User: The target is a thioredoxin family protein from Actinomycetes.

Target sequence: MTRQRRQIILLTQADCALCDHAKRVLVRVAADHPLAVEEIGLDTPAGRDLAVRHGVLFAPGVLLDGTPFGYGRLSEKKLRKALTRHAPPRTHE

Starting nanobody, numbered sequentially along the chain: QVQLQESGGGLVQAGGSLRLSCAASGSDISGATMGWYRQAPGKQREFVAISLSFGGGAAGSVKGRFTISRDNAKNTVYLQMNSLEPEDTAVYYCNVYVRLQEYWGQGTQVTVSA

This is the structural model for those sequences.
């Protein structure tokens, strides 16, 4: 097993083209990397709390394994790079 | 707390179709990440398909033949398998990731005869 399942929290709002873009990126990446994605609306108390806590200034926000990854336009290249950094070889790679 | 029950497996001729179901209890899956994996004898478990709450996809080896879908009212995720080949023979497992926890079903056997 060379990759560990990674947790994404996606903070979104209605009528958000960058959120739609982020969703498309996440669907593509999830086909290649073990991901779990939870969408939380910024119009909910939980979503607002996460945005304030992690410095997410506008939608979408992305948390990776509980820490801020970014907000605004999600870069597929940056995300894929971050996902490979937490899957060190165990006995053969 | 979350329990998954797969069904719909069985014996089918090559070229045939099957639809697998995975019914969840103990939690609402409407916002969850769910997936299908499979394991053939002597092989490692491999990814088949994933459903995020806003879209899903299938592994390249089954793309175009297998489609994942969900029915949130029934708390159930499906795997439609078309154009089955003997190489698709495996135990198929459903999994769900919800509230930071990963849960797996017991599996359902799919056997594709030549």

Reply: All structures and binding outcomes here are computed predictions, not measurements.

User: Is mutating the binder's alanine 32 to glycine bad news for binding?

Reply: No, predicted binding rises, and this candidate becomes the template, our running best. In CDR1, Ala32 has no stable contact, while Gly32 grazes the target's Val37 and Glu38. Binder Gly31 and Thr33 gain backbone-to-backbone hydrogen bonds with target Glu39 and Val37, though binder Ile50 and Leu52 leave target Ala30. Glycine may let the loop settle against the target's strand.

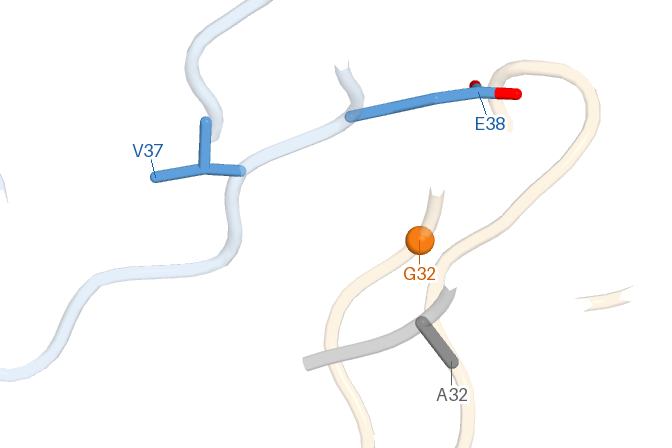
Alanine 32 to glycine beside target Val37 and Glu38, with the old side chain gray, the new one orange and target residues blue. Throughout, dashed lines are the polar contacts of just the one model drawn; the text counts only contacts that most of the models share.

User: Would swapping the template for the glycine 32 to phenylalanine candidate improve binding?

Reply: No, it's predicted to be a lateral change, so Gly32 stays. Phe32 finds no lasting contact and both new backbone bonds disappear, but packing on the target's Ala30 returns, perhaps compensating.

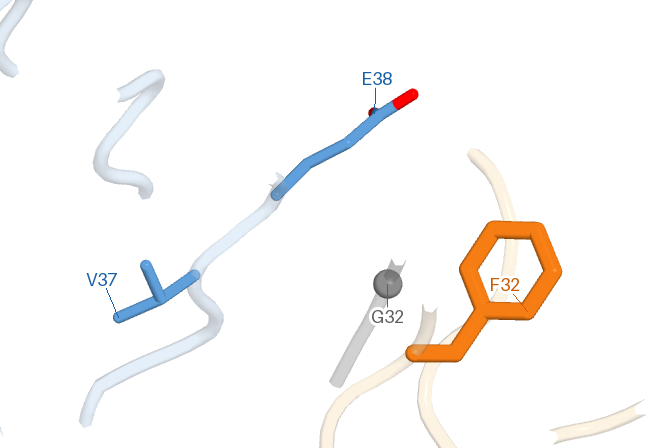
Glycine 32 to phenylalanine, with target Val37 and Glu38.

User: After glycine 31 to serine, how well does this binder bind?

Reply: Less well, by prediction. Ser31 keeps the backbone bond to target Glu39 and adds a hydrogen bond to Glu38, but binder Tyr97 loses its packing against that same Glu38.

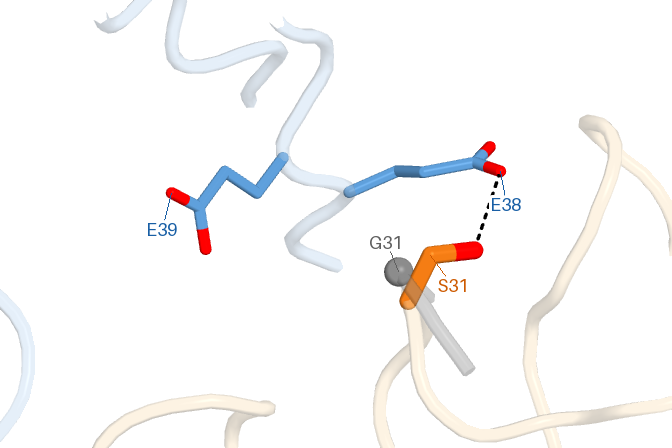
Glycine 31 to serine, with target Glu38 and Glu39.

User: Is threonine 33 to phenylalanine worth it?

Reply: Probably not; binding is predicted to fall sharply. Thr33 rests against the target's Ala36 and hydrogen-bonds to the Val37 backbone. With Phe33, no reliable complex emerges. The ring lacks threonine's hydroxyl and may be too bulky so near the strand.

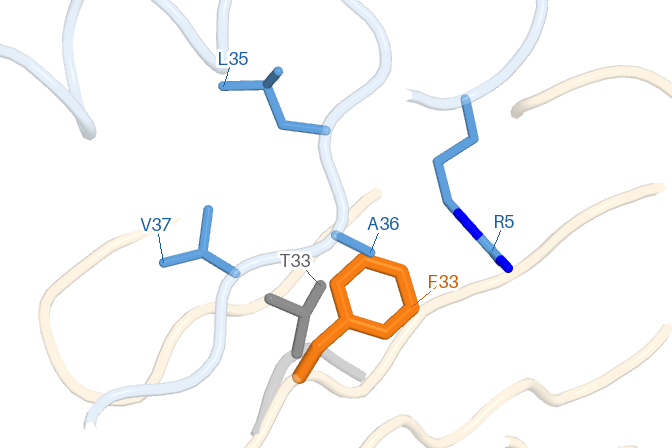
Threonine 33 to phenylalanine, with target Leu35, Ala36 and Val37.

User: Is tyrosine 97 to arginine bad news?

Reply: Yes, predicted binding suffers badly. In CDR3, Tyr97 lies across the target's Gln7, Ile9, Ala36, Val37 and Glu38, whereas the arginine candidate cannot be docked with confidence. Repulsion from the target's nearby Arg5 is a possible cause.

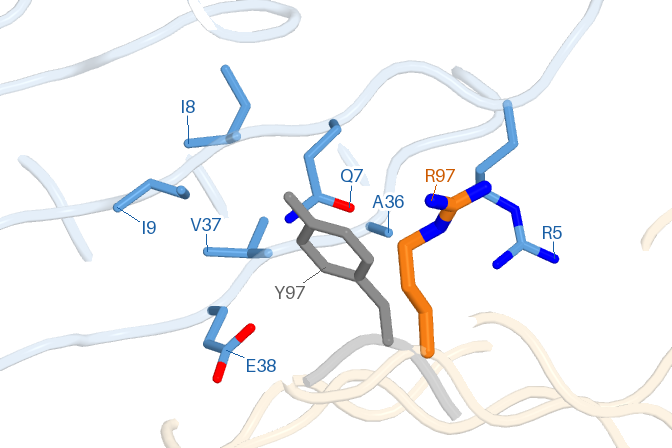
Tyrosine 97 to arginine, with target Arg5, Gln7, Ile9 and Ala36 to Glu38.

User: Would glycine 55 to lysine improve on the template?

Reply: No, a large setback is predicted. Gly55, in CDR2, just brushes Val37's neighbor on the target surface, the helical Val27, and Lys55 leaves the binder's placement uncertain. This turn may need glycine's small size or flexibility.

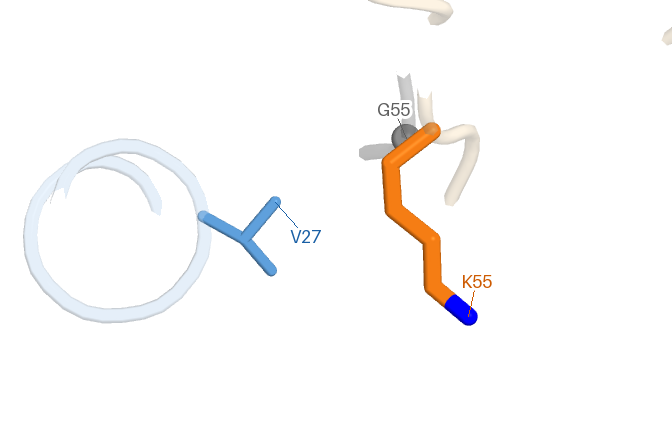
Glycine 55 to lysine, with target Val27.

User: How does the binder fare after tyrosine 97 to lysine?

Reply: Predicted binding is weaker. Of tyrosine's target partners, Lys97 keeps only Ala36. The binder gains packing on the target's Ala30 and Ala31, but loses both CDR1 backbone-to-backbone bonds and its Leu100 contact with target Ile9. Again, positive charge may be unwelcome here.

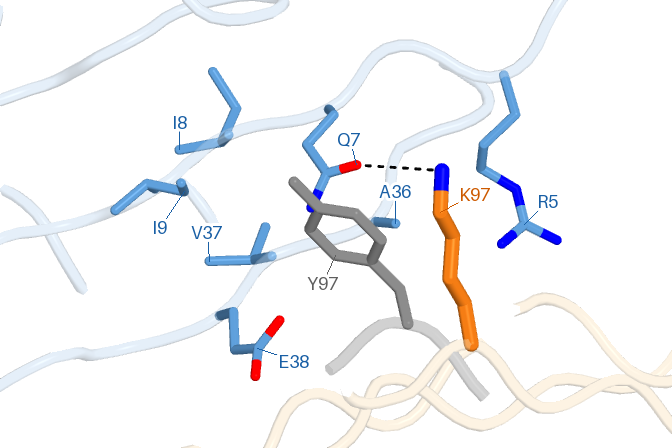
Tyrosine 97 to lysine, with target Arg5, Gln7, Ile9 and Ala36 to Glu38.

User: I'm thinking about glycine 31 to proline. Worth it?

Reply: Probably not; a drop in binding is expected. The backbone bond to target Glu39 survives, but binder Tyr97 slips off target Glu38, as with serine. Proline may restrict the loop's shape.

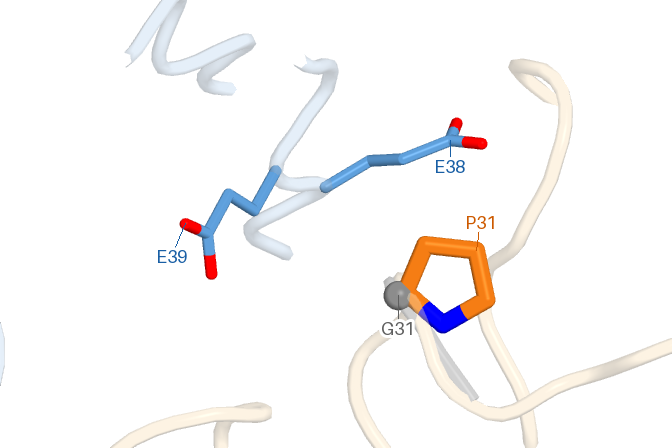
Glycine 31 to proline, with target Glu38 and Glu39.

User: Is glycine 31 to histidine bad news?

Reply: Yes, modelled binding suffers. His31 makes the same backbone bond to target Glu39 as glycine, so the contacts don't explain the decline.

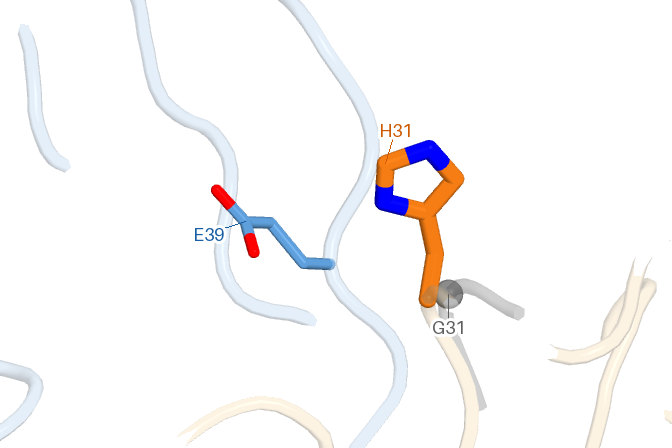
Glycine 31 to histidine, with target Glu39.

User: Would the glycine 31 to phenylalanine candidate be an improvement?

Reply: No, it's a predicted setback, although Phe31 keeps the backbone bond and also packs against target Glu39. Since serine, proline, histidine and phenylalanine all fall short, the loop probably favors a shape that glycine adopts most easily.

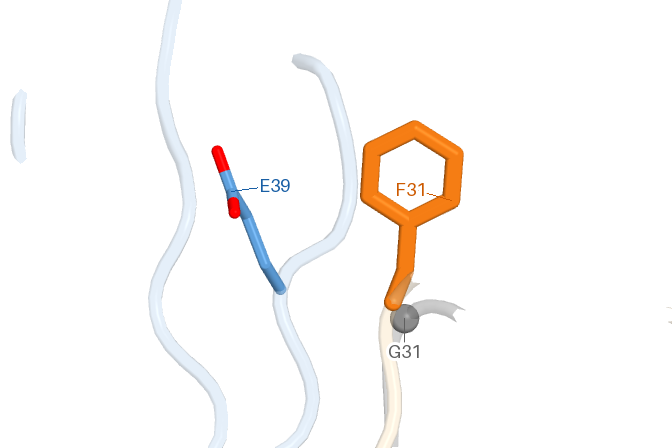
Glycine 31 to phenylalanine, with target Glu39.

User: How well does it bind after glutamate 102 to glutamine?

Reply: Far less well, the predictions say. Glu102, in CDR3, forms a salt bridge with the target's loop residue Arg5, and Gln102 yields no dependable binding arrangement. Glutamine is similar in size but neutral, which suggests the charge anchors the binder.

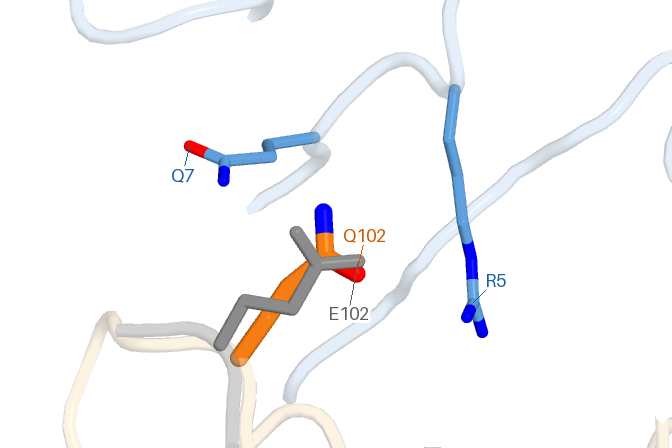
Glutamate 102 to glutamine, with target Arg5 and Gln7.

User: Is asparagine 95 to aspartate worth making?

Reply: Probably not; binding is predicted to fall. In CDR3, Asn95's hydrogen bond to target Arg5 becomes a salt bridge, which looks favorable and leaves the loss unexplained. Possibly a second acid adds little where binder Glu102 already pairs with Arg5, while costing more to strip of water.

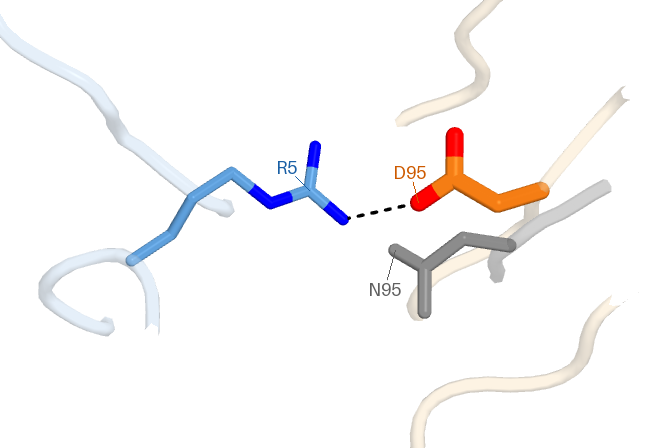
Asparagine 95 to aspartate, with target Arg5.

User: Does serine 53 to arginine spell trouble?

Reply: Yes, predicted binding drops steeply. Ser53, in CDR2, hydrogen-bonds to target Glu39, while Arg53 hardly reaches it despite their opposite charges. Binder Tyr97 also loses target Val37 and Glu38. A short hydroxyl side chain seems to fit this spot better.

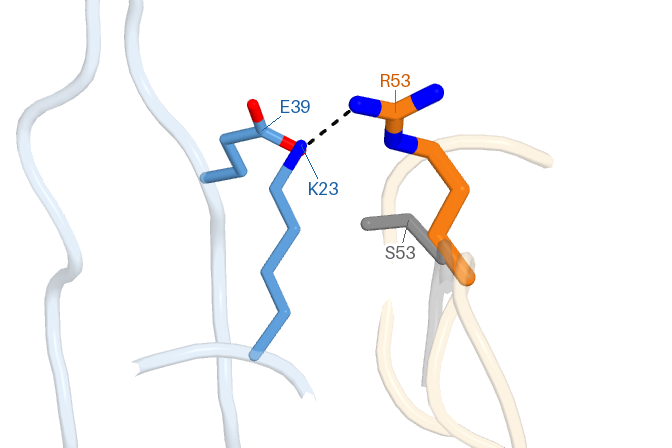
Serine 53 to arginine, with target Lys23 and Glu39.

User: Would swapping in tyrosine 97 to asparagine improve our hit?

Reply: Yes, an improvement is predicted, and this becomes the template. Asn97 trades tyrosine's broad footprint for packing on the target's Arg5 and Ala36. Binder Phe47, Ile50 and Leu52 gain contact with the helix at target Ala30 and Ala31, while the CDR1 backbone-to-backbone bonds and the contact with target Ile9 go. Lysine causes the same shifts elsewhere, so the difference plausibly lies in having a compact, neutral side chain beside Arg5.

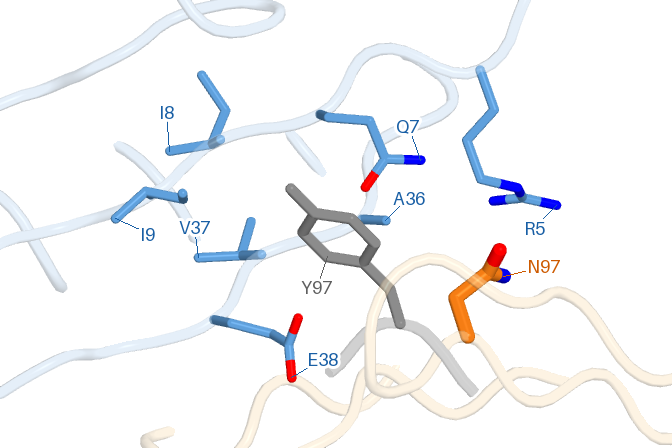
Tyrosine 97 to asparagine, with target Arg5, Gln7, Ile9 and Ala36 to Glu38.

User: After glycine 55 to tyrosine, how well does it bind?

Reply: Much less well, by prediction. Where glycine only skims target Val27, Tyr55 presses on Lys23, Arg24 and Val27 and hydrogen-bonds to Arg24. The CDR1 backbone bonds return, but binder Leu52 loses target Val27 and Ala30, and binder Thr33 shifts its packing from target Ala36 to Val37. Bulk here may lever the binder out of position.

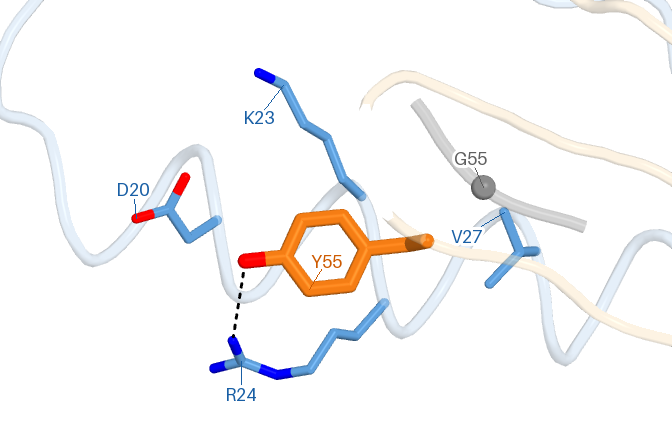
Glycine 55 to tyrosine, with target Lys23, Arg24 and Val27.

User: What about glycine 57 to asparagine? Worth it?

Reply: Probably, yes. A gain in binding is predicted, making this the template. Gly57, in CDR2, has no consistent contact, whereas Asn57 hydrogen-bonds to the backbone of target Val27 and nestles against Ala31. Its amide appears to add a hold on the helix without displacing other contacts.

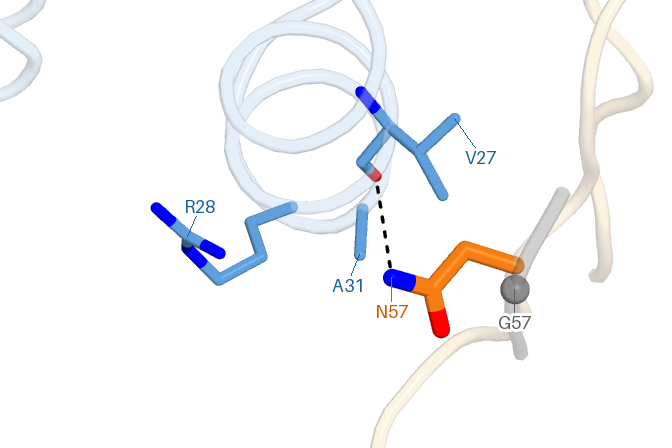
Glycine 57 to asparagine, with target Val27, Arg28 and Ala31.

User: Is threonine 33 to lysine bad news?

Reply: Yes, predicted binding suffers heavily. Thr33 packs against target Ala36 and bonds to the Val37 backbone, while Lys33 gives no trustworthy complex. As with phenylalanine, a larger residue without the hydroxyl seems not to fit.

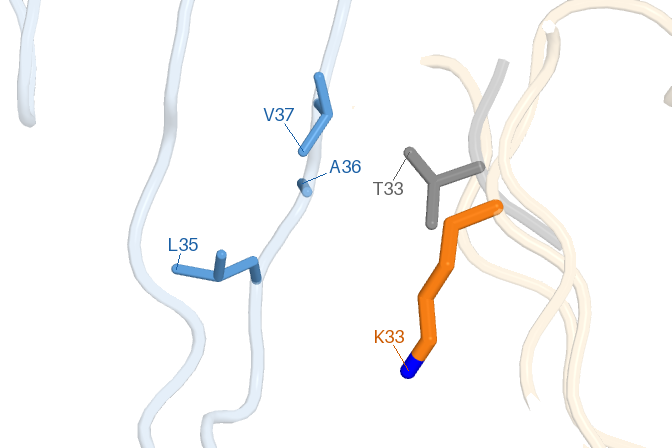
Threonine 33 to lysine, with target Leu35, Ala36 and Val37.

User: Which design is best overall?

Reply: The one combining alanine 32 to glycine, tyrosine 97 to asparagine and glycine 57 to asparagine. It is predicted to bind far better than the starting nanobody, with a confidently modelled interface.

Its sequence: QVQLQESGGGLVQAGGSLRLSCAASGSDISGGTMGWYRQAPGKQREFVAISLSFGGNAAGSVKGRFTISRDNAKNTVYLQMNSLEPEDTAVYYCNVNVRLQEYWGQGTQVTVSA

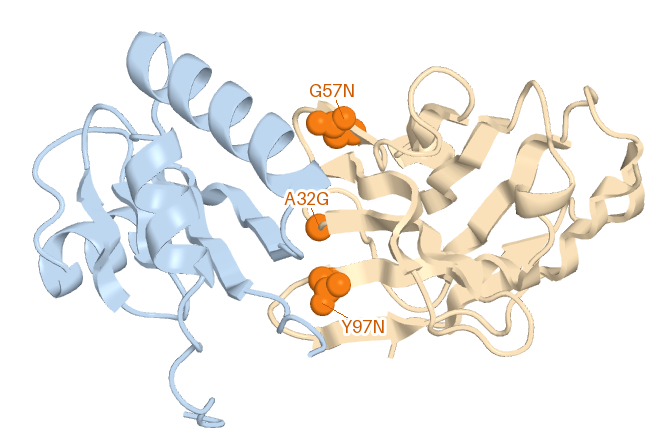
The whole final complex, with the target pale blue, the binder pale orange and side chains that differ from the start as orange spheres.

User: What does this target want from a binder?

Reply: The predictions favor three holds. Around the target's Arg5, they favor an acid at binder position 102 and neutral, polar asparagines at 95 and 97, with framework Tyr37 adding a hydrogen bond. Along the target's strand at Ala36 and Val37, they favor the binder's small, hydroxyl-bearing Thr33. On the target's helix, from Lys23 to Ala31, binder Phe47, Ile50, Leu52 and Phe54 supply hydrophobic packing, though no mutation tests them, and Asn57 adds a bond to the backbone.

They also favor glycine at binder positions 31 and 55 and serine at 53, while glycine and phenylalanine do about equally well at 32. Avoid bulk at 33, 53 and 55, positive charge at 97, a second acid at 95 and loss of the charge at 102. An added contact alone does not ensure better predicted binding.